# A minibinder for an Opitutae polyketide cyclase family protein

An arginine interrupts a largely hydrophobic stretch of the target's β-strands, offering both a charged tip and a long stem to pack against. The target was an Opitutae protein of the polyketide cyclase / dehydrase and lipid transport family, and the binder a helical miniprotein of 79 residues.

Target sequence: MNIHPLTITVSASRDTVFNFLADIENLPKWTGGWCERLMLQRGRWWALTAEGEQVVDMETSAGTGVIDFRAGSSPERFRLTPIRVVALSTRRTLVSFILIEGPDEPDEVFARRRELLQRAADTLLKRFGGGELHSVPPLAELGLN

Starting binder: SDSSDDDEDELFQSFYENDEDVDWDDLQNYFDSILKIFKELKEDFSEKQLLFAFRALFIAGSKKTYLYYKREFLRRLRQ

Modelled complex:
């Protein structure tokens, strides 16, 4: 099982970035094609993905820049993706993502999630003006197990 | 010197020009929010994996501040 962090910096204010990411209705706009569309069904948000319909949820704290994104095949089986939004200056914002491999998740499925996250990061860099991608190779590629 | 002689810390990346630019409350909130998640992950991941991910996520204006927070991360993770 692996943990894959990814960090970007963008040329926008912290509140602009946070409010965009914390609005669950924006998922189709930035998730790199993972969320093809959103549907509201019985008080729950569902994302249509290439792997089928997934229930999605966000737990957020604007004061601390916390977005805990949850997605899963059912309401009882969520994967957590922590997202953190931090001001570096009035016009520069850092966004961190943490992908966490599930105990029964195949490595090739997790690798596709990393590819989708990379595309999402590229989309955010374009949307908010040029910035930097700050990612590290997986532990397996560095020989750290 | 700003360079690290410690292999485990070679992945440090400064996101601030120096410590004078740091909003210390925001940095502390960022640290606390990451630590809270990683304490929950202790049952599924080794300390080495969590420390590696921490190094890749952490922000600081200097190597000294980074090393301080790395030490605090390990101390609090082990409790």
């Amino acid at each position: 099982m692996n943990i894959h962090p990814l960090t970007i910096t963008v040329s926008a204010s912290r509140d602009t970035v946070f409010n965009f990411l914390a609005d669950i209705e924006n998922l189709p706009k930035w998730t790199g094609g993972w969320c093809e569309r959103l549907m509201l069904q019985r008080g729950r948000w569902w994302a249509l993905t290439a792997e089928g319909e997934q229930v999605v949820d966000m737990e957020t704290s604007a004061g601390t820049g916390v977005i805990d994104f949850r997605a899963g095949s059912s309401p009882e089986r969520f994967r957590l993706t922590p997202i953190r939004v931090v001001a570096l200056s009035t016009r520069r914002t850092l966004v961190s993502f943490i992908l966490i491999e599930g105990p029964d998740e195949p490595d090739e499925v997790f690798a596709r999630r990393r590819e989708l996250l990379q595309r999402a990061a590229d989309t955010l860099l374009k949307r908010f003006g040029g910035g930097e991608l700050h990612s590290v190779p997986p532990l397996a590629e560095l020989g750290l197990n | 010197s700003d360079s690290s002689d410690d292999d485990e810390d070679e992945l440090f990346q400064s996101f601030y020009e120096n410590d004078e630019d740091v909003d210390w409350d925001d940095l502390q909130n960022y640290f606390d929010s990451i630590l809270k998640i990683f304490k929950e992950l202790k049952e599924d991941f080794s300390e080495k994996q969590l420390l590696f991910a921490f190094r890749a996520l952490f922000i600081a204006g200097s190597k000294k501040t980074y090393l301080y927070y790395k030490r605090e991360f390990l101390r609090r993770l082990r409790q």

All structures and binding outcomes came from a model's calculations, and none was measured. A script chose the binder substitutions, and each design was compared with the running best, initially the starting binder.

## Design 1

Binder Asp26, grazing target Val86, became Gln, and Phe45, covering target Met1, Asn2, Ile3 and Ile100, became Glu. Ala56 to Gln and Leu57 to Glu altered two residues on target Pro5. The design came out far behind in the prediction, with no reliable placement. Polar groups probably suited these hydrophobic contacts poorly.

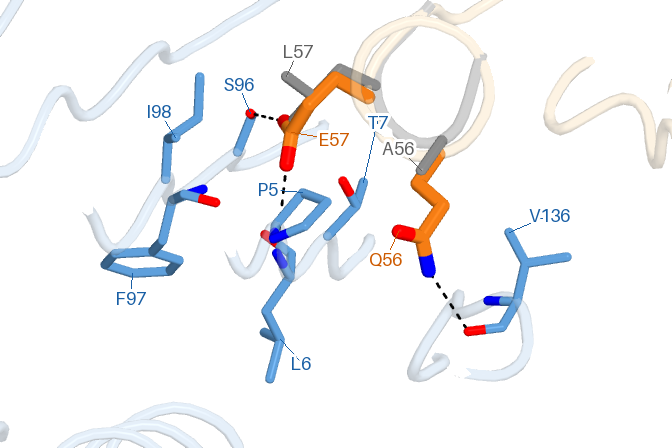
Leu57 to Glu and Ala56 to Gln near target Pro5 and Ile98, with old side chains gray, new ones orange and target residues blue. Throughout, dashed lines are the polar contacts of just the one model drawn; a bond that most other predictions lack is treated as absent in the text.

## Design 2

Phe15 to Ala removed a ring touching target Thr7, Thr9, Leu88, Leu94 and His134. With it came Tyr30 to Trp at target Arg84 and Ser96, Phe45 to Trp, and Leu50 to Arg near target Ile3. The result was far inferior by the score. Without a dependable pose, no single cause could be identified.

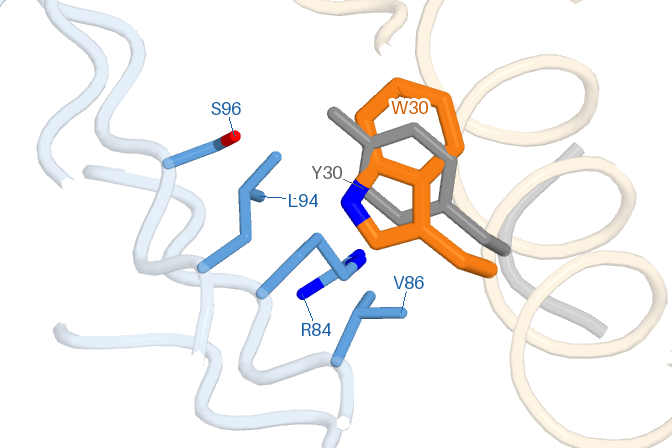
Tyr30 to Trp, with target Arg84, Val86, Leu94 and Ser96.

## Design 3

Phe15 to Met, Phe45 to Leu, Ala56 to Leu and Leu57 to Met kept those same contact positions hydrophobic. They were predicted to destabilize the complex greatly. Met15 retained only target His134 and Leu45 only target Ile3, suggesting that shape mattered as well as hydrophobicity.

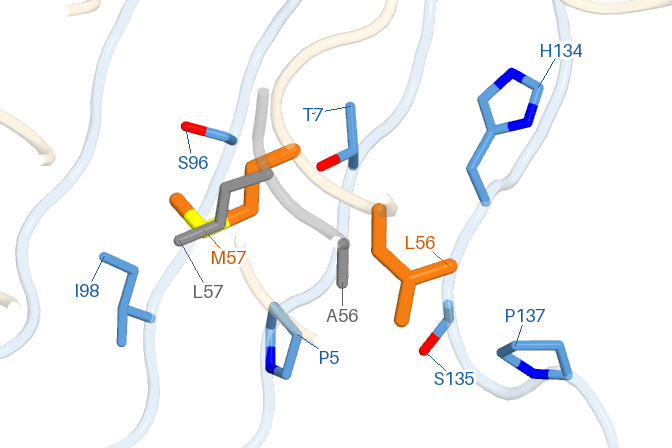
Leu57 to Met and Ala56 to Leu, with target Pro5, Thr7 and Ile98.

## Design 4

The substitutions were Gln13 to Thr near target His134, Ala53 to Leu on target Ile3, Ala56 to Ser on target Pro5 and Val136, and Ile59 to Val on target Val86 and Leu94. In the prediction, this fell far behind. The binder shifted and Val59 moved to target His134, perhaps because the bulkier Leu53 changed how the third helix sat.

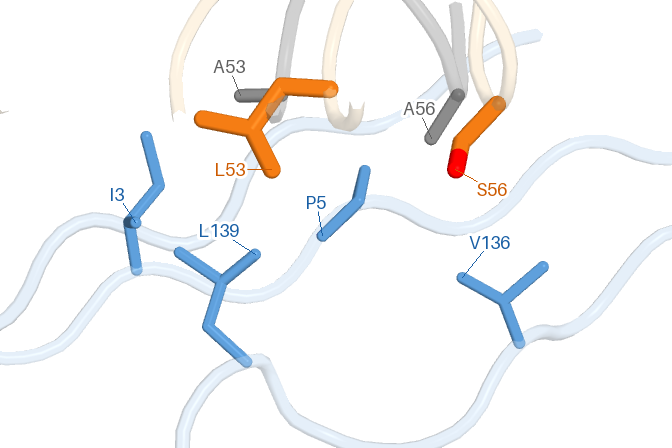
Ala56 to Ser and Ala53 to Leu, with target Ile3, Pro5, Val136 and Leu139.

## Design 5

Phe15 to Met and Asp26 to Leu joined Ser33 to Leu, replacing a hydrogen-bond partner of target Arg84, and Phe38 to Tyr, on target Ile98. By the score it was greatly inferior, and no trustworthy pose emerged. Losing the serine's hydroxyl, or adding one against Ile98, may have contributed.

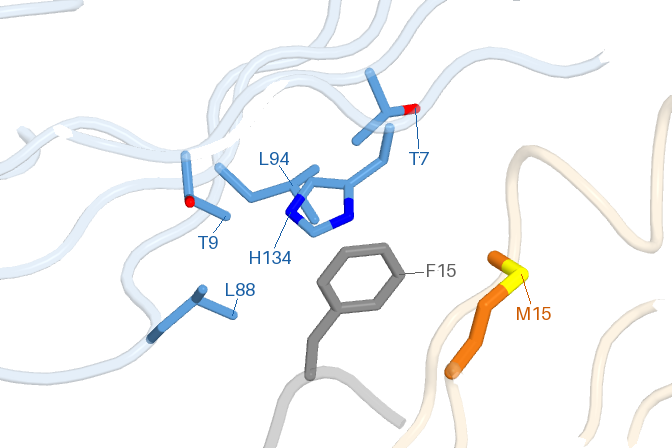
Phe15 to Met, overlaid on the earlier pose, with target Thr7, Leu88, Leu94 and His134.

## Design 6

Gln13 to Glu and Phe15 to Met came with Asn29 to Phe, near target Thr64, and Phe52 to Glu, replacing a ring among target Val136, Leu139, Leu142 and Leu144. The set was predicted to destabilize the complex. Glu52 hydrogen-bonded to the Leu139 backbone but left the rest of that cluster, probably a poor exchange.

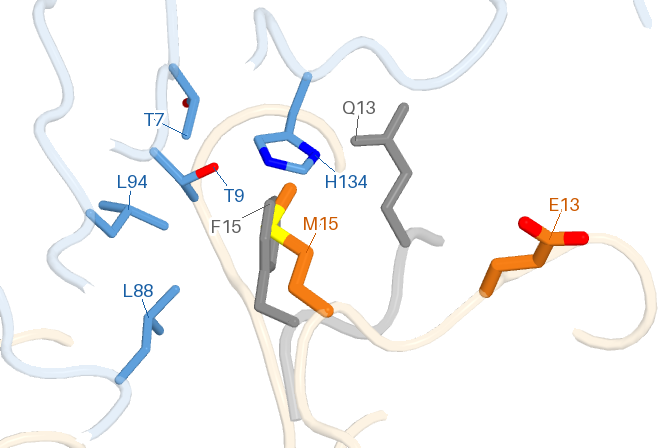
Phe15 to Met and Gln13 to Glu, with target Thr7, Leu88, Leu94 and His134.

## Design 7

Leu57, on target Pro5 and Ile98, became Gln. Asp7 to Glu, Ala60 to Gly and Gly61 to Phe changed residues without steady target contacts. The design came out ahead in the prediction and became the running best, carrying all four forward.

Gln57 hydrogen-bonded to target Ser96 while still packing against Ile98. Phe61 covered target Val86 and Leu88, as binder Phe15 withdrew from the target. A polar partner for the serine and a new ring on the strands plausibly helped, although neither was tested alone.

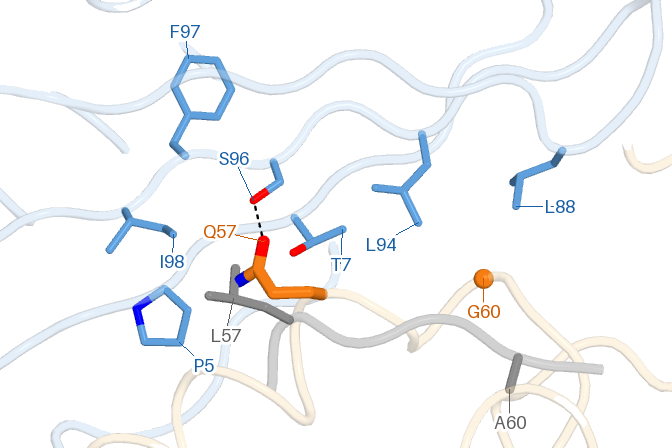
Leu57 to Gln and Ala60 to Gly, with target Leu88, Leu94, Ser96 and Ile98.

## Design 8

This combined Tyr16 to Gln near target Arg92, Ser33 to Tyr at target Arg84, Phe38 to Met on target Ile98, and Gln57 to Trp at target Ser96. A large destabilization was predicted. Tyr33 bonded to target Asp68 instead of Arg84, Trp57 lost the Ser96 hydrogen bond, and Met38 only brushed Ile98. The new contacts apparently could not replace the old.

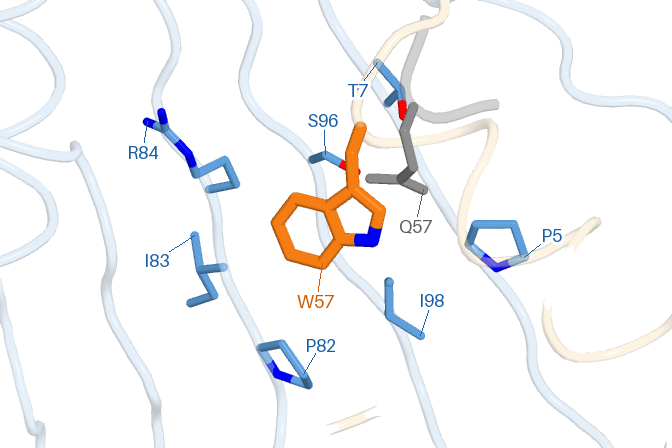
Gln57 to Trp, with target Pro82, Ser96 and Ile98.

## Design 9

Asn18, away from the target, became Asp. Phe38 to Met, Phe52 to Gln and Ala53 to Leu altered the packing on target Ile98, Leu142 and Ile3, respectively. The design was inferior by the score. Met38 lost contact and Gln52 kept only target Leu139, so the missing rings were likely contributors.

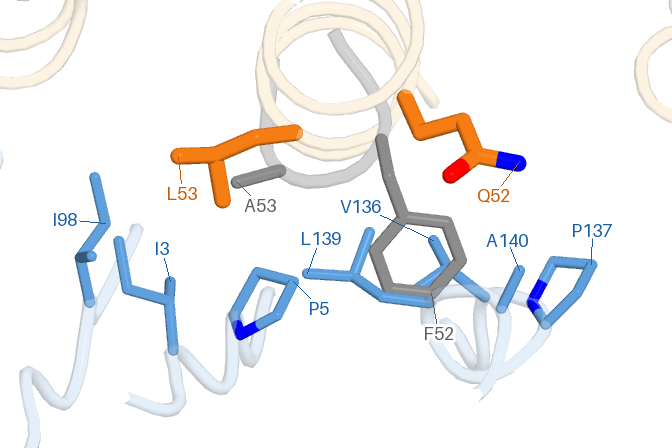
Phe52 to Gln and Ala53 to Leu, with target Ile3, Pro5, Val136 and Leu139.

## Design 10

Lys48, without a steady partner, became Glu, alongside Ala53 to Leu on target Ile3 and Pro5, Gln57 to Phe at target Ser96, and Ile59 to Met on target His134. The prediction put it behind. Leu53 and Phe57 touched more of the target, but binder Phe38 and Leu41 lost their hold on target Ile98 and Ile100. The added bulk may have displaced them.

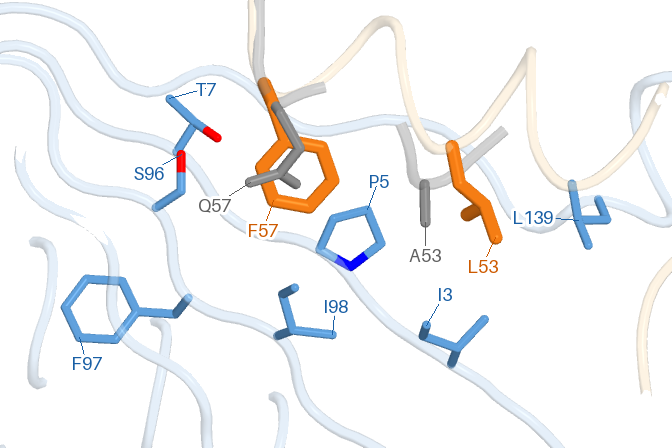
Gln57 to Phe and Ala53 to Leu, with target Ile3, Pro5, Ser96 and Ile98.

## Design 11

Tyr30, on target Arg84 and Val86, became Leu. Glu8 to Ile, Phe15 to Tyr and Trp24 to Pro replaced residues then clear of the target. Together they were predicted to stabilize the complex, and all four entered the new running best.

Ile8 packed against target Leu144, and Tyr15 lay on target His134 and hydrogen-bonded to the Ser135 backbone. Leu30 kept Arg84, while Pro24 made no contact. Binder Leu11 also reached target Leu142, and Glu17 formed a salt bridge with target Arg92. Bringing the first helix onto the target's C-terminal segment probably outweighed the contacts lost elsewhere.

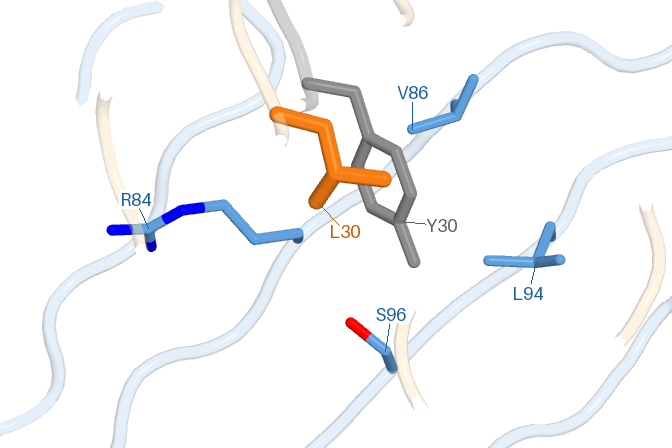
Tyr30 to Leu, with target Arg84, Val86, Leu94 and Ser96.

## Design 12

The substitutions were Leu11 to Ala on target Leu142, Tyr15 to Phe at target His134 and Ser135, Gly60 to Ala near target Leu88, and Tyr69 to Lys outside the interface. The design came out about level in the prediction and was not kept. Phe15 lost contact, but Ala11 retained Leu142 and Ala60 packed on Leu88. Either the tyrosine's hydrogen bond mattered little or other changes offset it.

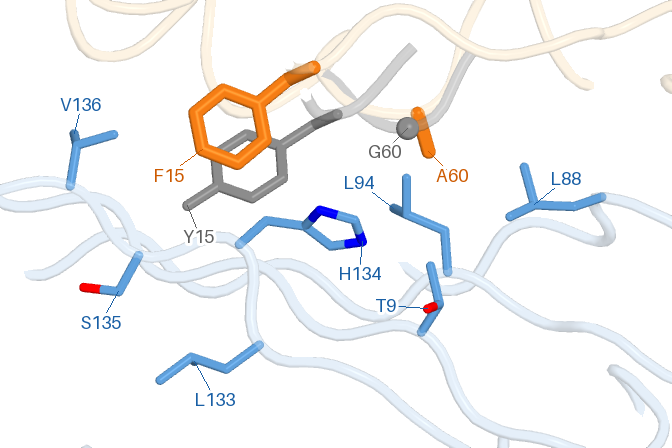
Gly60 to Ala and Tyr15 to Phe, with target Leu88, His134 and Ser135.

## Design 13

Asp2, off the interface, became Arg. Ile8 to Ser, Ile34 to Thr and Ile59 to Ala shortened side chains on target Leu144, on Arg84 and Ile98, and on Thr7 and His134, respectively. This proved inferior by the score. All three smaller residues only skimmed the target, suggesting lost hydrophobic packing.

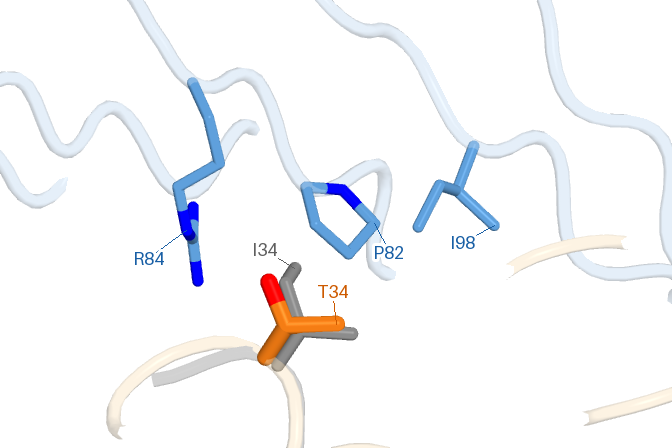
Ile34 to Thr, with target Pro82, Arg84 and Ile98.

## Design 14

Glu7 to Val at target Leu144 and Asp26 to Ala near target Val86 accompanied Ile37 to Leu, on target Leu80 and Pro82, and Phe45 to Leu, at the target's N-terminus. The complex was predicted to be much less stable. Val7 and Ala26 made no contact, Leu37 traded Leu80 for target Ile100, and Leu45 no longer reached Ile100. These modest changes did not clearly explain so large a loss.

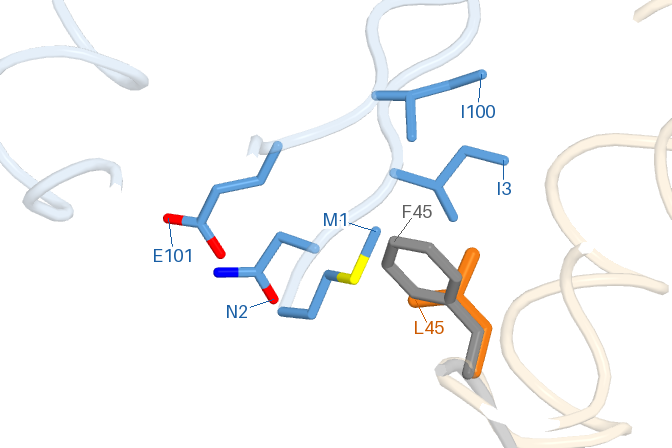
Phe45 to Leu, with target Met1, Asn2, Ile3 and Ile100.

## Design 15

Glu17 to Asn replaced the partner of target Arg92. Ile34 to Thr and Phe38 to Val changed residues on target Ile98, and Phe52 to Ile changed the ring on target Pro5, Val136, Leu139 and Leu142. It finished far behind in the prediction. Asn17 and Val38 lost contact, Thr34 left Ile98, and Ile52 touched only target Leu139 and Leu144, probably weakening several patches at once.

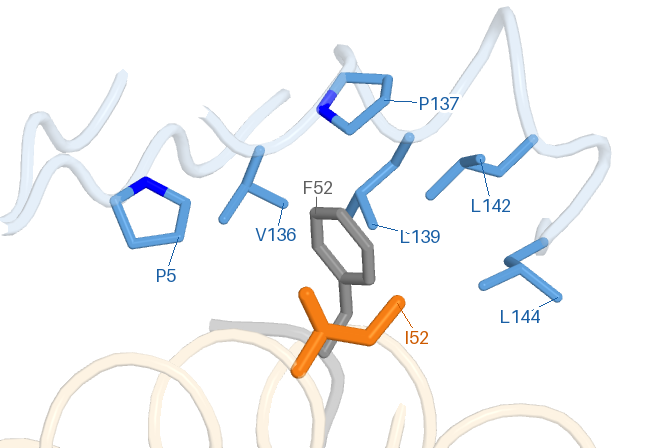
Phe52 to Ile, with target Pro5, Val136, Leu139, Leu142 and Leu144.

## Design 16

Phe12 to Tyr on target Val136 came with Glu17 to His at target Arg92, Phe45 to Asp on target Ile3 and Ile100, and Ala53 to Tyr on target Ile3 and Pro5. The score rated it far inferior, and the binder had no credible placement. Charge against the isoleucines and crowding at position 53 were plausible causes.

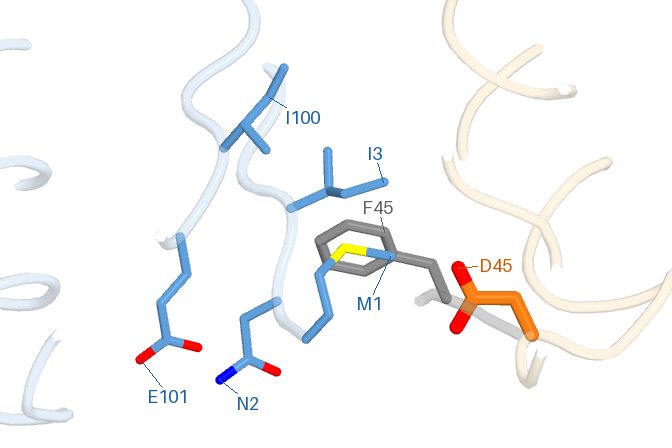
Phe45 to Asp, with target Met1, Asn2, Ile3 and Ile100.

## Design 17

The substitutions were Ser4 to Thr on target Leu144, Glu17 to Trp at target Arg92, Val22 to Lys on target Leu88, and Asn29 to Thr on target Thr64. They were predicted to destabilize the complex severely. Both threonines kept their partners, but Trp17 could form no salt bridge and Lys22 left Leu88, making those two the likelier causes.

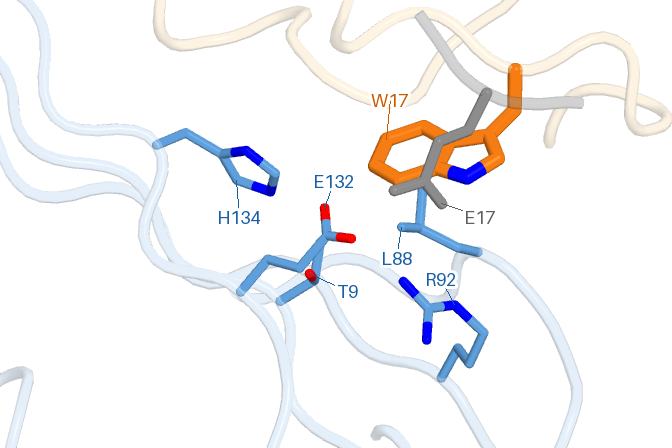
Glu17 to Trp, with target Leu88, Arg92 and Glu132.

## Design 18

Four side chains shrank: Tyr15 to Leu at target His134 and Ser135, Phe45 to Ala at the target's N-terminus, Phe52 to Ile in its C-terminal cluster, and Ile59 to Val on target Thr7 and His134. The design came out behind in the prediction. Val59 kept its partners and Leu15 kept His134, but Ala45 touched only target Ile3, and Ile52 lost target Pro5, Leu139 and Leu142. Smaller residues again seemed unable to cover what the rings had.

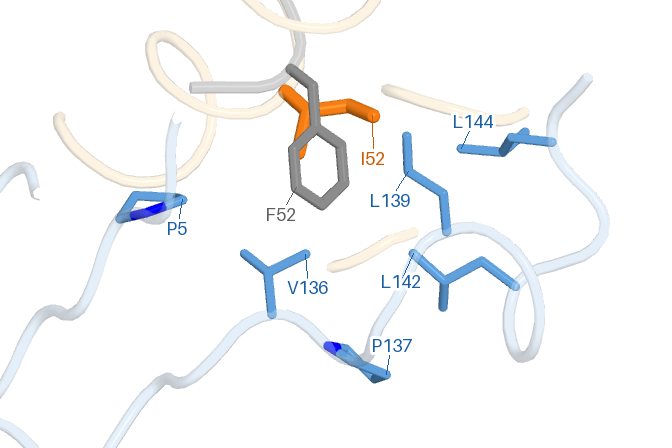
Phe52 to Ile, with target Pro5, Val136, Leu139, Leu142 and Leu144.

## Design 19

Leu30 to Met and Ile34 to Met, both on target Arg84, joined Phe45 to Asn at the target's N-terminus and Lys48 to Arg at target Leu139 and Leu144. By the score, this was far inferior. Both methionines broadened their contacts, but Arg48 lost Leu139 and Asn45 kept only target Ile3. Binder Phe38 also left Ile3, suggesting that the two rings supported one another.

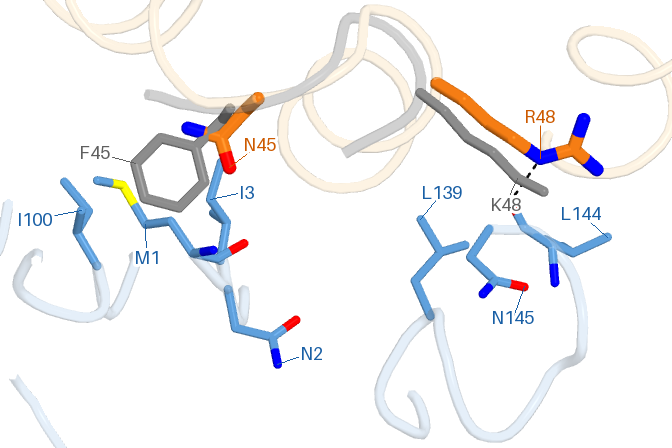
Phe45 to Asn and Lys48 to Arg, with target Met1, Ile3, Ile100, Leu139 and Leu144.

## What the target wants

Design 11, which included the substitutions of design 7, was the best overall, with a confidently modelled interface that was superior to the start by the score.

Final binder: SDSSDDEIDELFQSYYENDEDVDPDDLQNLFDSILKIFKELKEDFSEKQLLFAFRAQFIGFSKKTYLYYKREFLRRLRQ

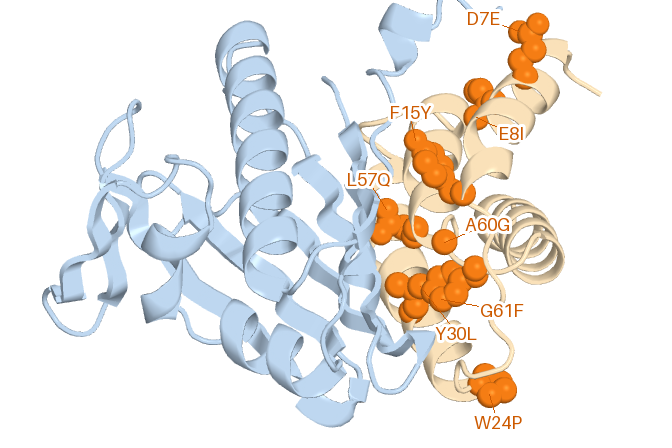
The final complex, with the target pale blue, the binder pale orange and side chains that differ from the start as orange spheres.

The predictions favored three binder phenylalanines on hydrophobic patches: Phe38 on target Ile3 and Ile98, Phe45 between the target's N-terminus and Ile100, and Phe52 among target Pro5, Val136, Leu139 and Leu142. Every design replacing one came out behind, although always with other substitutions present. They also favored alanine at binder positions 53 and 56, close against target Pro5, and isoleucine at 34, 37 and 59. The improved designs added Phe61 over target Val86 and Leu88, and Ile8 on target Leu144.

Polar side chains were favored where they had a partner: binder Ser33 with target Arg84, Gln57 with target Ser96, and Glu17 with target Arg92. Tyr15's hydrogen bond appeared more dispensable. The predictions argued against shrinking the three rings or making them polar, enlarging the two alanines, and trading the contacts of Ser33, Gln57 or Glu17 for bulk.